The target is Guided entry of tail-anchored proteins factor 4 (GET4) from jawed vertebrates, part of the pathway that delivers tail-anchored proteins to the endoplasmic reticulum.

Target sequence: RYMSQSKHAEARELMCSGALLFFSHGQQNSAADLSMLVLESLEKADVEVADELLENLAKLFSLMDPNSPERVAFVSRALKWSSGGSGRLGHPRLHQLLALTLWREQNYCESRYHFLHSADGEGCANMLVEYSTSRGFRSEVDMFVAQAVLQFLCLKNKSSASVVFTTYTQKHPSIEDGPPFVQPLLNFIWFLLLALDGGKLTVFTVLCEQ

The site was a largely helical, nonpolar surface that included the target's Met143, Leu150, Cys154, Phe188 and Leu192, with polar residues such as Asp142, Gln147 and Lys156 alongside. The binder was a three-helix minibinder of 64 residues, so residues numbered above 100 are always the target's.

Starting binder: MSEILEQLAEILIEIFNSDDKISEEQLEKFAELLTIYLESEGYGEEAIKKFIDDFVEFFKELNQ

In silico complex, binder last:
Amino acid sequence: RYMSQSKHAEARELMCSGALLFFSHGQQNSAADLSMLVLESLEKADVEVADELLENLAKLFSLMDPNSPERVAFVSRALKWSSGGSGRLGHPRLHQLLALTLWREQNYCESRYHFLHSADGEGCANMLVEYSTSRGFRSEVDMFVAQAVLQFLCLKNKSSASVVFTTYTQKHPSIEDGPPFVQPLLNFIWFLLLALDGGKLTVFTVLCEQ
Amino acid sequence: MSEILEQLAEILIEIFNSDDKISEEQLEKFAELLTIYLESEGYGEEAIKKFIDDFVEFFKELNQ
């Protein structure tokens, strides 16, 4: 039988369905092999990135054994393909879906990494509320969001930094009222974000002196 | 202590506004100042170390 370009898409769909079937029967190795073949098809056909394809890759990732080296290889290659020549390492939507999977697995540090690259500040904040409540001390709840804000700022993403800060401080049961906050670290972050809106260190200096 | 906060903010604003990669020297100074600040606020040594290590690791990955 002769294959055409439309046959490549049909073969890819069959490989994806086959991977899902093998996962459902506990055949991790066969399912991972097929998952990698799906990626190879996307790469070879230079398929344009689309939300449904990203969702399919995230689904395959979610079914792979968290401890397998095959999962690491798969996600690295999937992120590279999803970049679409943009220069970013990984499409923000794929990162978001990976972050949600890792959060479900209670892998909070890796989930945070992917939320940072997804620019989903609200999702990041929701995850951090759970992370700080389940694994942190009450006296450290401010450190969780402060780290995320600083990391978003290093990514030059002030919008997500503001969203993660606002969402976390509004939703966290151990953070009452504010701004101004009881926690000095939260006030520092709040003032920093205000200064970045104005773009002036002198504004921050005046606020710190208050 | 407000001088430490001003220096921290200055470095962060420079990082945010600059297209250049932050130098190892700037990262070390930032980590040092942040450690001093967090200690002055009474956070535990282990919590501070984790915070600083996670930040430094993240930053190094960005510079690669």

All structures and outcomes here were computed, and none was tested experimentally.

## Mutant 1

F16V + L34F + D54L came out ahead of the starting design in the prediction and became the running best. In helix 2, Phe34 reached the target's Leu150 and Leu185, where leucine had only grazed Leu150. In helix 3, Leu54 gave up the aspartate's salt bridge to Arg112 and lay against Gln147. Val16 in helix 1 kept the phenylalanine's contacts except Lys156. Fuller nonpolar packing may have outweighed the lost charge pair, though no single change could be credited.

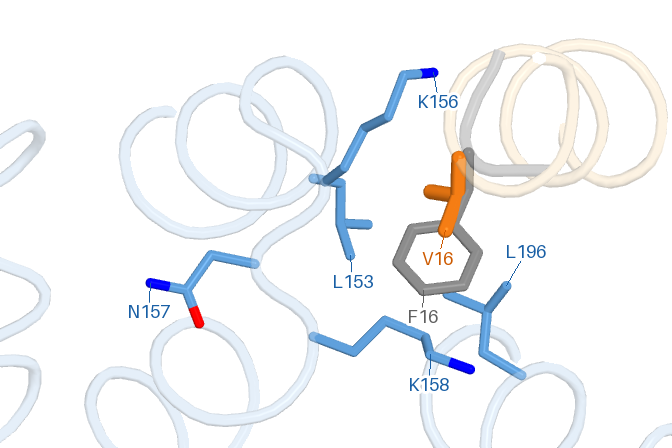
F16V beside the target's Leu153, Lys156, Lys158 and Leu196, with the old side chain gray, the new one orange and target residues blue. Each close-up shows one of several predicted models, with close polar atoms joined by dashes; the text follows the consensus of the predictions, so the two can differ.

## Mutant 2

F55E + F59Y, both in helix 3, ranked level with the running best and was not kept. Glu55 lost the phenylalanine's contact with Cys154 but still touched Leu150, reached Gln147 and hydrogen-bonded to Gln151. Tyr59 met Cys154 as before. The neighboring glutamines may have made a polar side chain acceptable here.

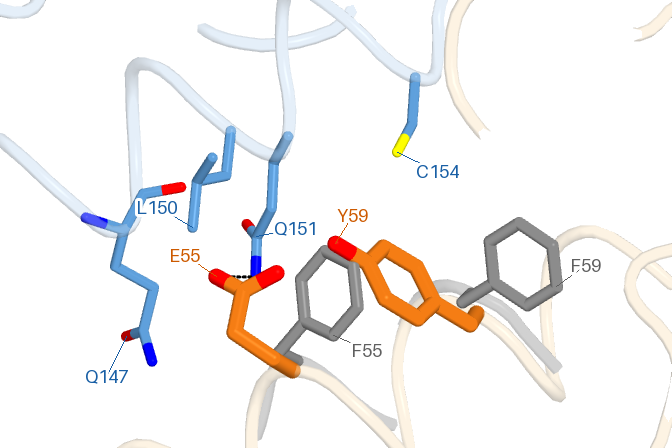
F55E + F59Y with the target's Gln147, Leu150, Gln151 and Cys154.

## Mutant 3

L5Q + E10H + L12I was predicted to destabilize the complex greatly. The binder shifted, and Ile12 met Phe191 in place of Leu150, Phe188 and Leu192. Gln5 kept Phe188 but lost Cys208, while His10 moved from Leu201 to Phe204. A polar amide and a differently branched side chain may have spoiled the fit of helix 1's nonpolar face.

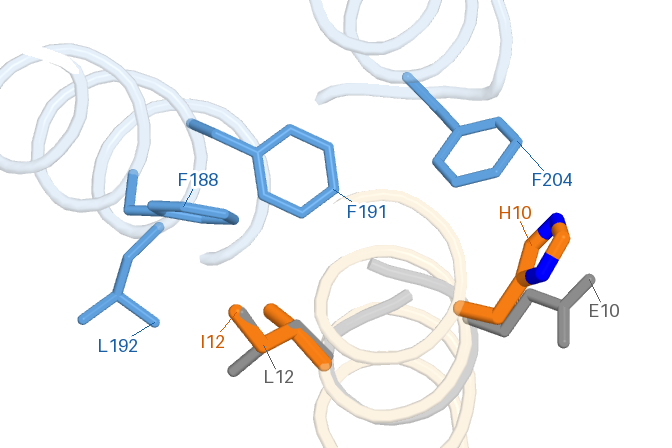
L12I and E10H near the target's Phe188, Phe191, Leu192 and Phe204, with the old binder laid onto the new pose.

## Mutant 4

V16R + F58I ranked far lower than the running best. The model could not place this binder reliably, so its contacts were unknown. Val16 had touched Leu153, Lys158 and Leu196, and Phe58 in helix 3 had covered Leu116, Gln151, Cys154 and Leu155. Either a positive charge near a lysine or the loss of a broad ring could have been responsible.

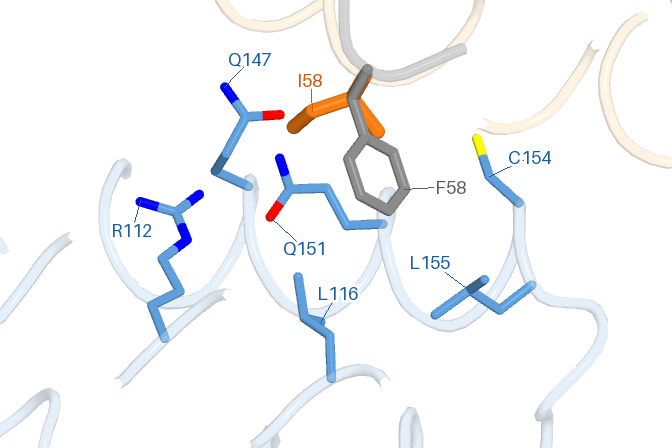
F58I near the target's Leu116, Gln151, Cys154 and Leu155, with the mutant laid onto the earlier pose.

## Mutant 5

I13E + F34L was expected to reduce affinity sharply. In a shifted pose, Glu13 in helix 1 lay against Leu201, whereas isoleucine had touched Leu196. Leu34 met Phe188 and no longer reached Leu150 or Leu185. Leucine may have been too small to replace the ring, although the added charge could also have contributed.

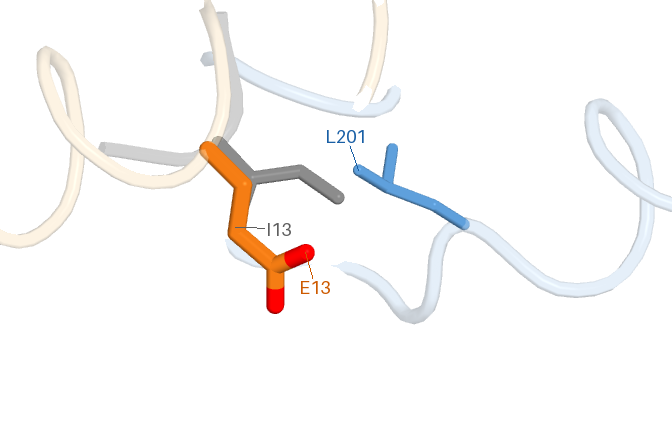
I13E and the target's Leu201, with the old binder laid onto the new pose.

## Mutant 6

V16I + F34L fell far behind in the prediction. The binder moved, leaving Ile16 against Ala195 instead of Leu153, Lys158 and Leu196, and Leu34 without a lasting target contact. Sharing F34L with mutant 5, it strengthened the case for a ring at position 34, though neither mutant tested that change alone.

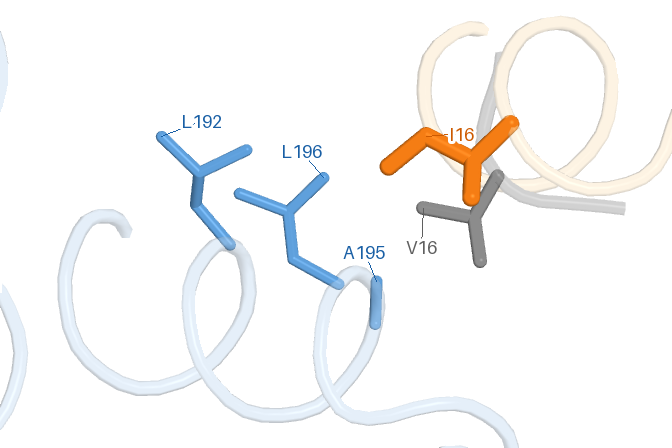
V16I near the target's Leu192, Ala195 and Leu196, with the old binder laid onto the new pose.

## Mutant 7

Y43G + I48V + F51H was predicted to diminish binding severely. Tyr43, in the loop before helix 3, had hydrogen-bonded to Asp142 and rested on Met143 and Leu185, all of which glycine lost. With the pose shifted, the more polar His51 touched Met143 and Leu185 but lost Ala146, Gln147 and Leu150. Val48 gave up only a marginal contact with Met143, so the two aromatic replacements were the likelier cause.

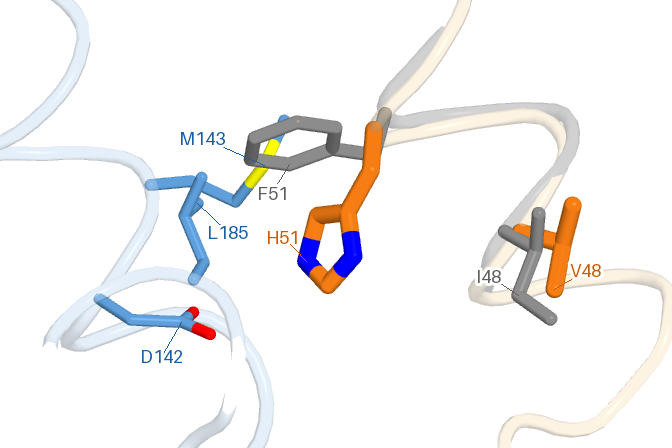
F51H and I48V near the target's Asp142, Met143 and Leu185, with the old binder laid onto the new pose.

## Mutant 8

L8I + L38A ranked lower than the running best. Ile8 in helix 1 met Phe188 just as leucine had, but Ala38 in helix 2 no longer reached Met143 or Leu185. Nearby, the binder's Phe34 traded Leu150 and Leu185 for Met143, and Tyr37 lost its hydrogen bond to the Pro184 backbone. The short alanine probably left a gap that unsettled its neighbors.

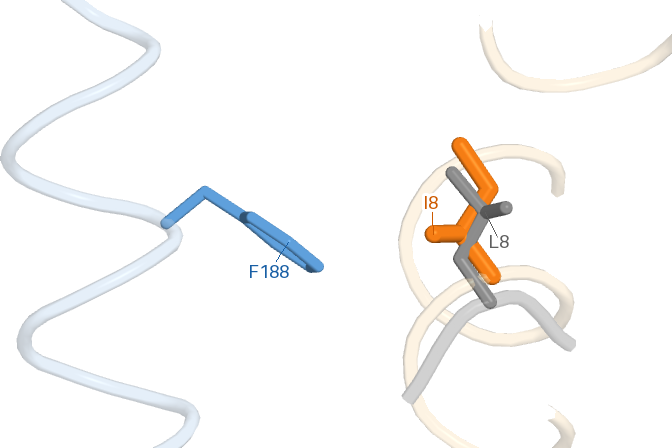
L8I against the target's Phe188.

## Mutant 9

I15M + I48H + F58N was expected to reduce affinity substantially. Met15 in helix 1 kept Cys154 and the backbone hydrogen bond to Lys156 while adding Leu153, and position 48 still only brushed Met143. The small, polar Asn58 retained Gln151 but uncovered Leu116, Cys154 and Leu155. As in mutant 4, losing that ring was a plausible cause.

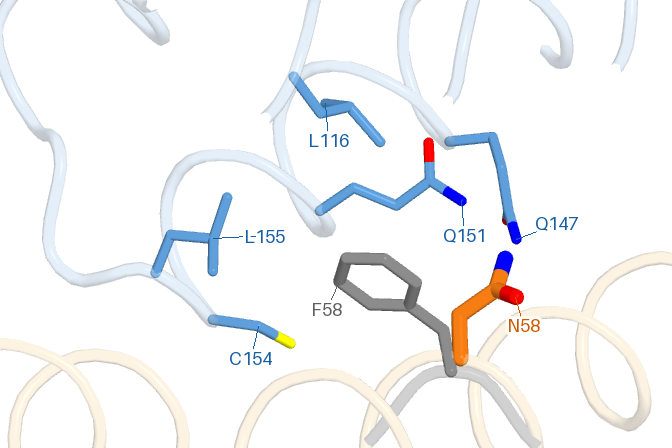
F58N with the target's Leu116, Gln147, Gln151, Cys154 and Leu155.

## Mutant 10

L12P + E41M + L62A was predicted to destabilize the complex markedly. The pose shifted, and Pro12 kept Leu192 but lost Leu150 and Phe188. Near the C-terminus, Ala62 lost Leu155 and hardly reached Cys154, while Met41 in helix 2 stayed on Pro184. Proline lacks the backbone NH that a helix needs, so it may have distorted helix 1 as well as thinning the packing.

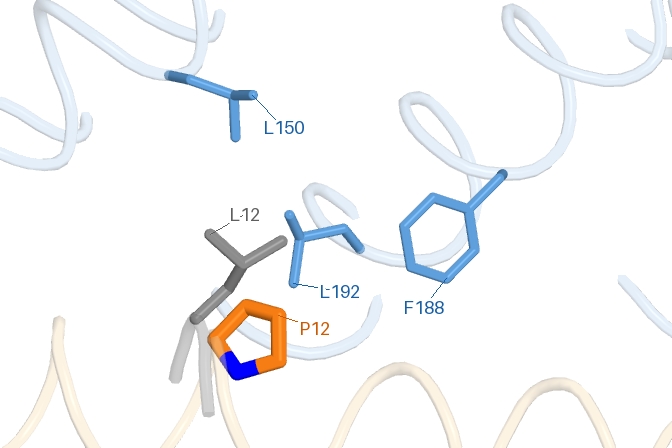
L12P beside the target's Leu150, Phe188 and Leu192.

## Mutant 11

S18N + E41F came out far behind in the prediction. In the loop after helix 1, Asn18 lost the backbone hydrogen bond that serine had made to Lys156. Phe41 lay against Pro184 as glutamate had, gaining no new partner, and the binder shifted. These modest local differences did not explain so large a drop.

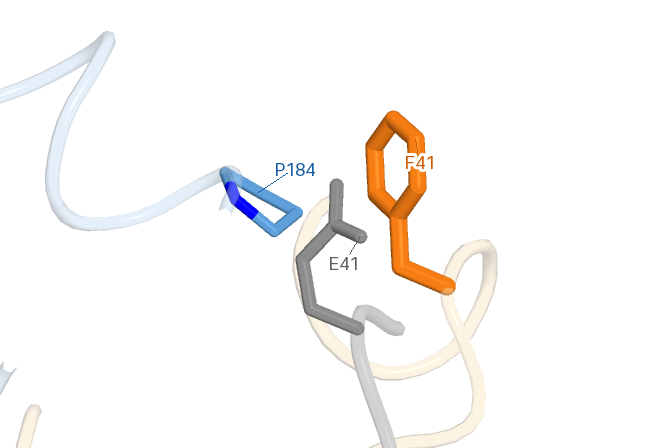
E41F against the target's Pro184.

## Mutant 12

L5F + I13E was predicted to boost binding and replaced mutant 1 as the running best. Phe5 stayed on Phe188 but lost Cys208, and Glu13 lay against Phe191 instead of Leu196. The binder shifted so that its Ala9 and Leu12 also met Phe191 and its Phe30 met Phe188, while Glu6 lost a hydrogen bond to Thr205.

Packing around the two target rings may have helped, but similar shifts had occurred in lower-ranked mutants. I13E had also been part of mutant 5, so its effect probably depended on the accompanying change.

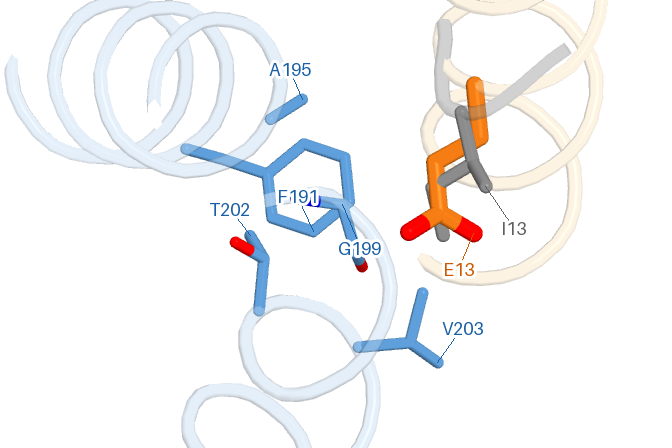
I13E near the target's Phe191, Ala195 and Gly199, with the old binder laid onto the new pose.

## Mutant 13

E6L + L12V + N17E, all in helix 1, left predicted binding about the same and was not carried forward. Leu6 reached Leu201, where glutamate had no stable partner. Glu17 formed a salt bridge with Lys200, where asparagine had only skimmed Ala195. The shorter Val12 kept Phe188 and Phe191 but lost Leu192, so gains and losses may have cancelled.

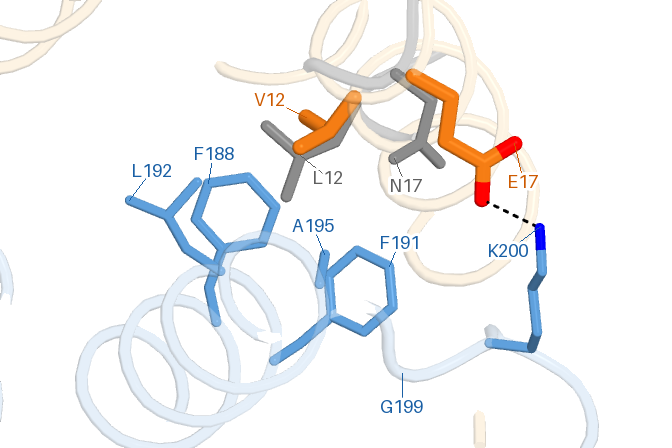
L12V and N17E with the target's Phe188, Phe191, Leu192 and Lys200.

## Mutant 14

K50P + F51V + L54P ranked far below the running best. Pro50 lost the lysine's hydrogen bond to Gln147, and Pro54 lost Leu150, leaving both only faintly in contact with Gln147. Val51 kept Met143 and Gln147 but gave up Ala146, Leu150 and Leu185, and the pose shifted. Two prolines a turn apart probably disrupted helix 3, compounding the loss of the ring.

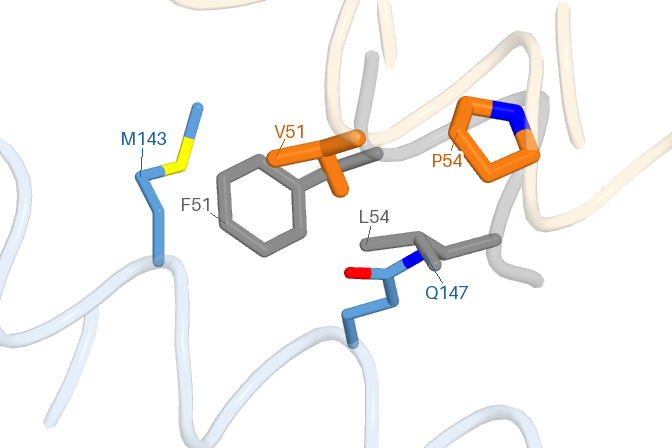
F51V and L54P near the target's Met143 and Gln147, with the old binder laid onto the new pose.

## Mutant 15

A47S + F51L was predicted to diminish binding. Ser47 in helix 3 kept Met143 and added hydrogen bonds involving Glu140 and Gln147. Leu51 held the phenylalanine's partners except Leu150, and the binder's Tyr37, Glu41 and Tyr43 stopped packing against Pro184. The new polar contacts apparently did not make up for the lost packing.

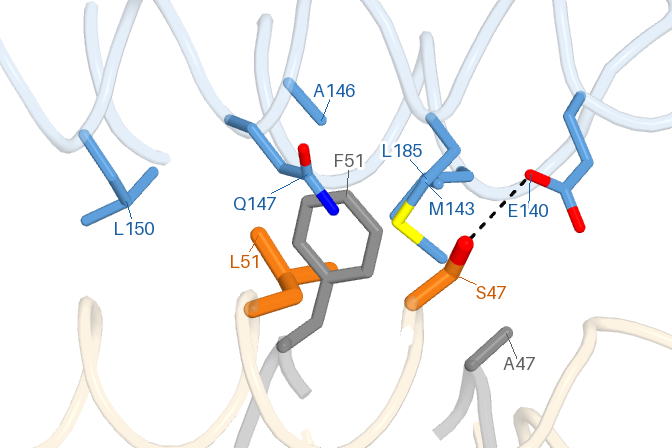
F51L and A47S with the target's Glu140, Met143, Ala146, Gln147, Leu150 and Leu185.

## The resulting design

Mutant 12 was the best overall, carrying L5F + I13E + F16V + L34F + D54L. It ranked higher than the start, and its interface was predicted with confidence.

Final binder: MSEIFEQLAEILEEIVNSDDKISEEQLEKFAELFTIYLESEGYGEEAIKKFIDLFVEFFKELNQ

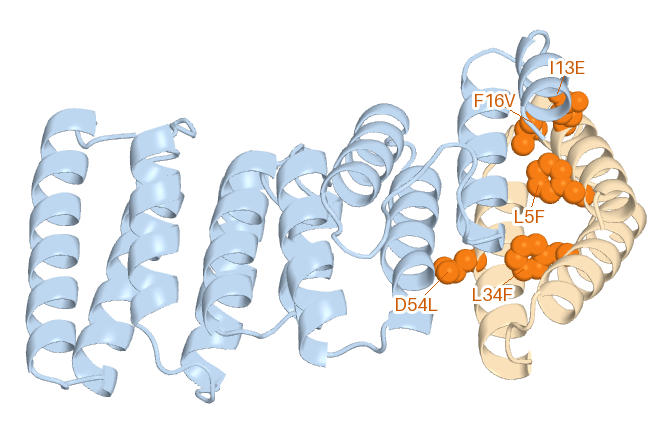
The whole final complex, with the target pale blue, the binder pale orange and side chains that differ from the start as orange spheres.

## What the predictions favored

The predictions favored broad nonpolar coverage, much of it aromatic. The binder's Phe5, Leu8, Leu12, Phe30, Phe34 and Phe55 gathered around the target's Phe188, with Ala9, Leu12 and Glu13 against Phe191. Phe51 spanned Met143, Ala146, Leu150 and Leu185, while Val16 and Phe58 covered Leu196. Every mutant that replaced phenylalanine at 34, 51 or 58 ranked lower, though always with other changes present.

Polar groups suited the edges, where the binder's Tyr43 hydrogen-bonded to Asp142, Tyr37 to the Pro184 backbone and Lys50 to Gln147. Added polar contacts did not by themselves signal a better design. Valine at 12 was tolerated in combination, as was glutamate at 55 in the earlier pose.

The predictions argued against prolines within helices, cutting Leu38 or Tyr43 down to small residues, and putting smaller or more polar side chains in place of the rings at 34, 51 and 58.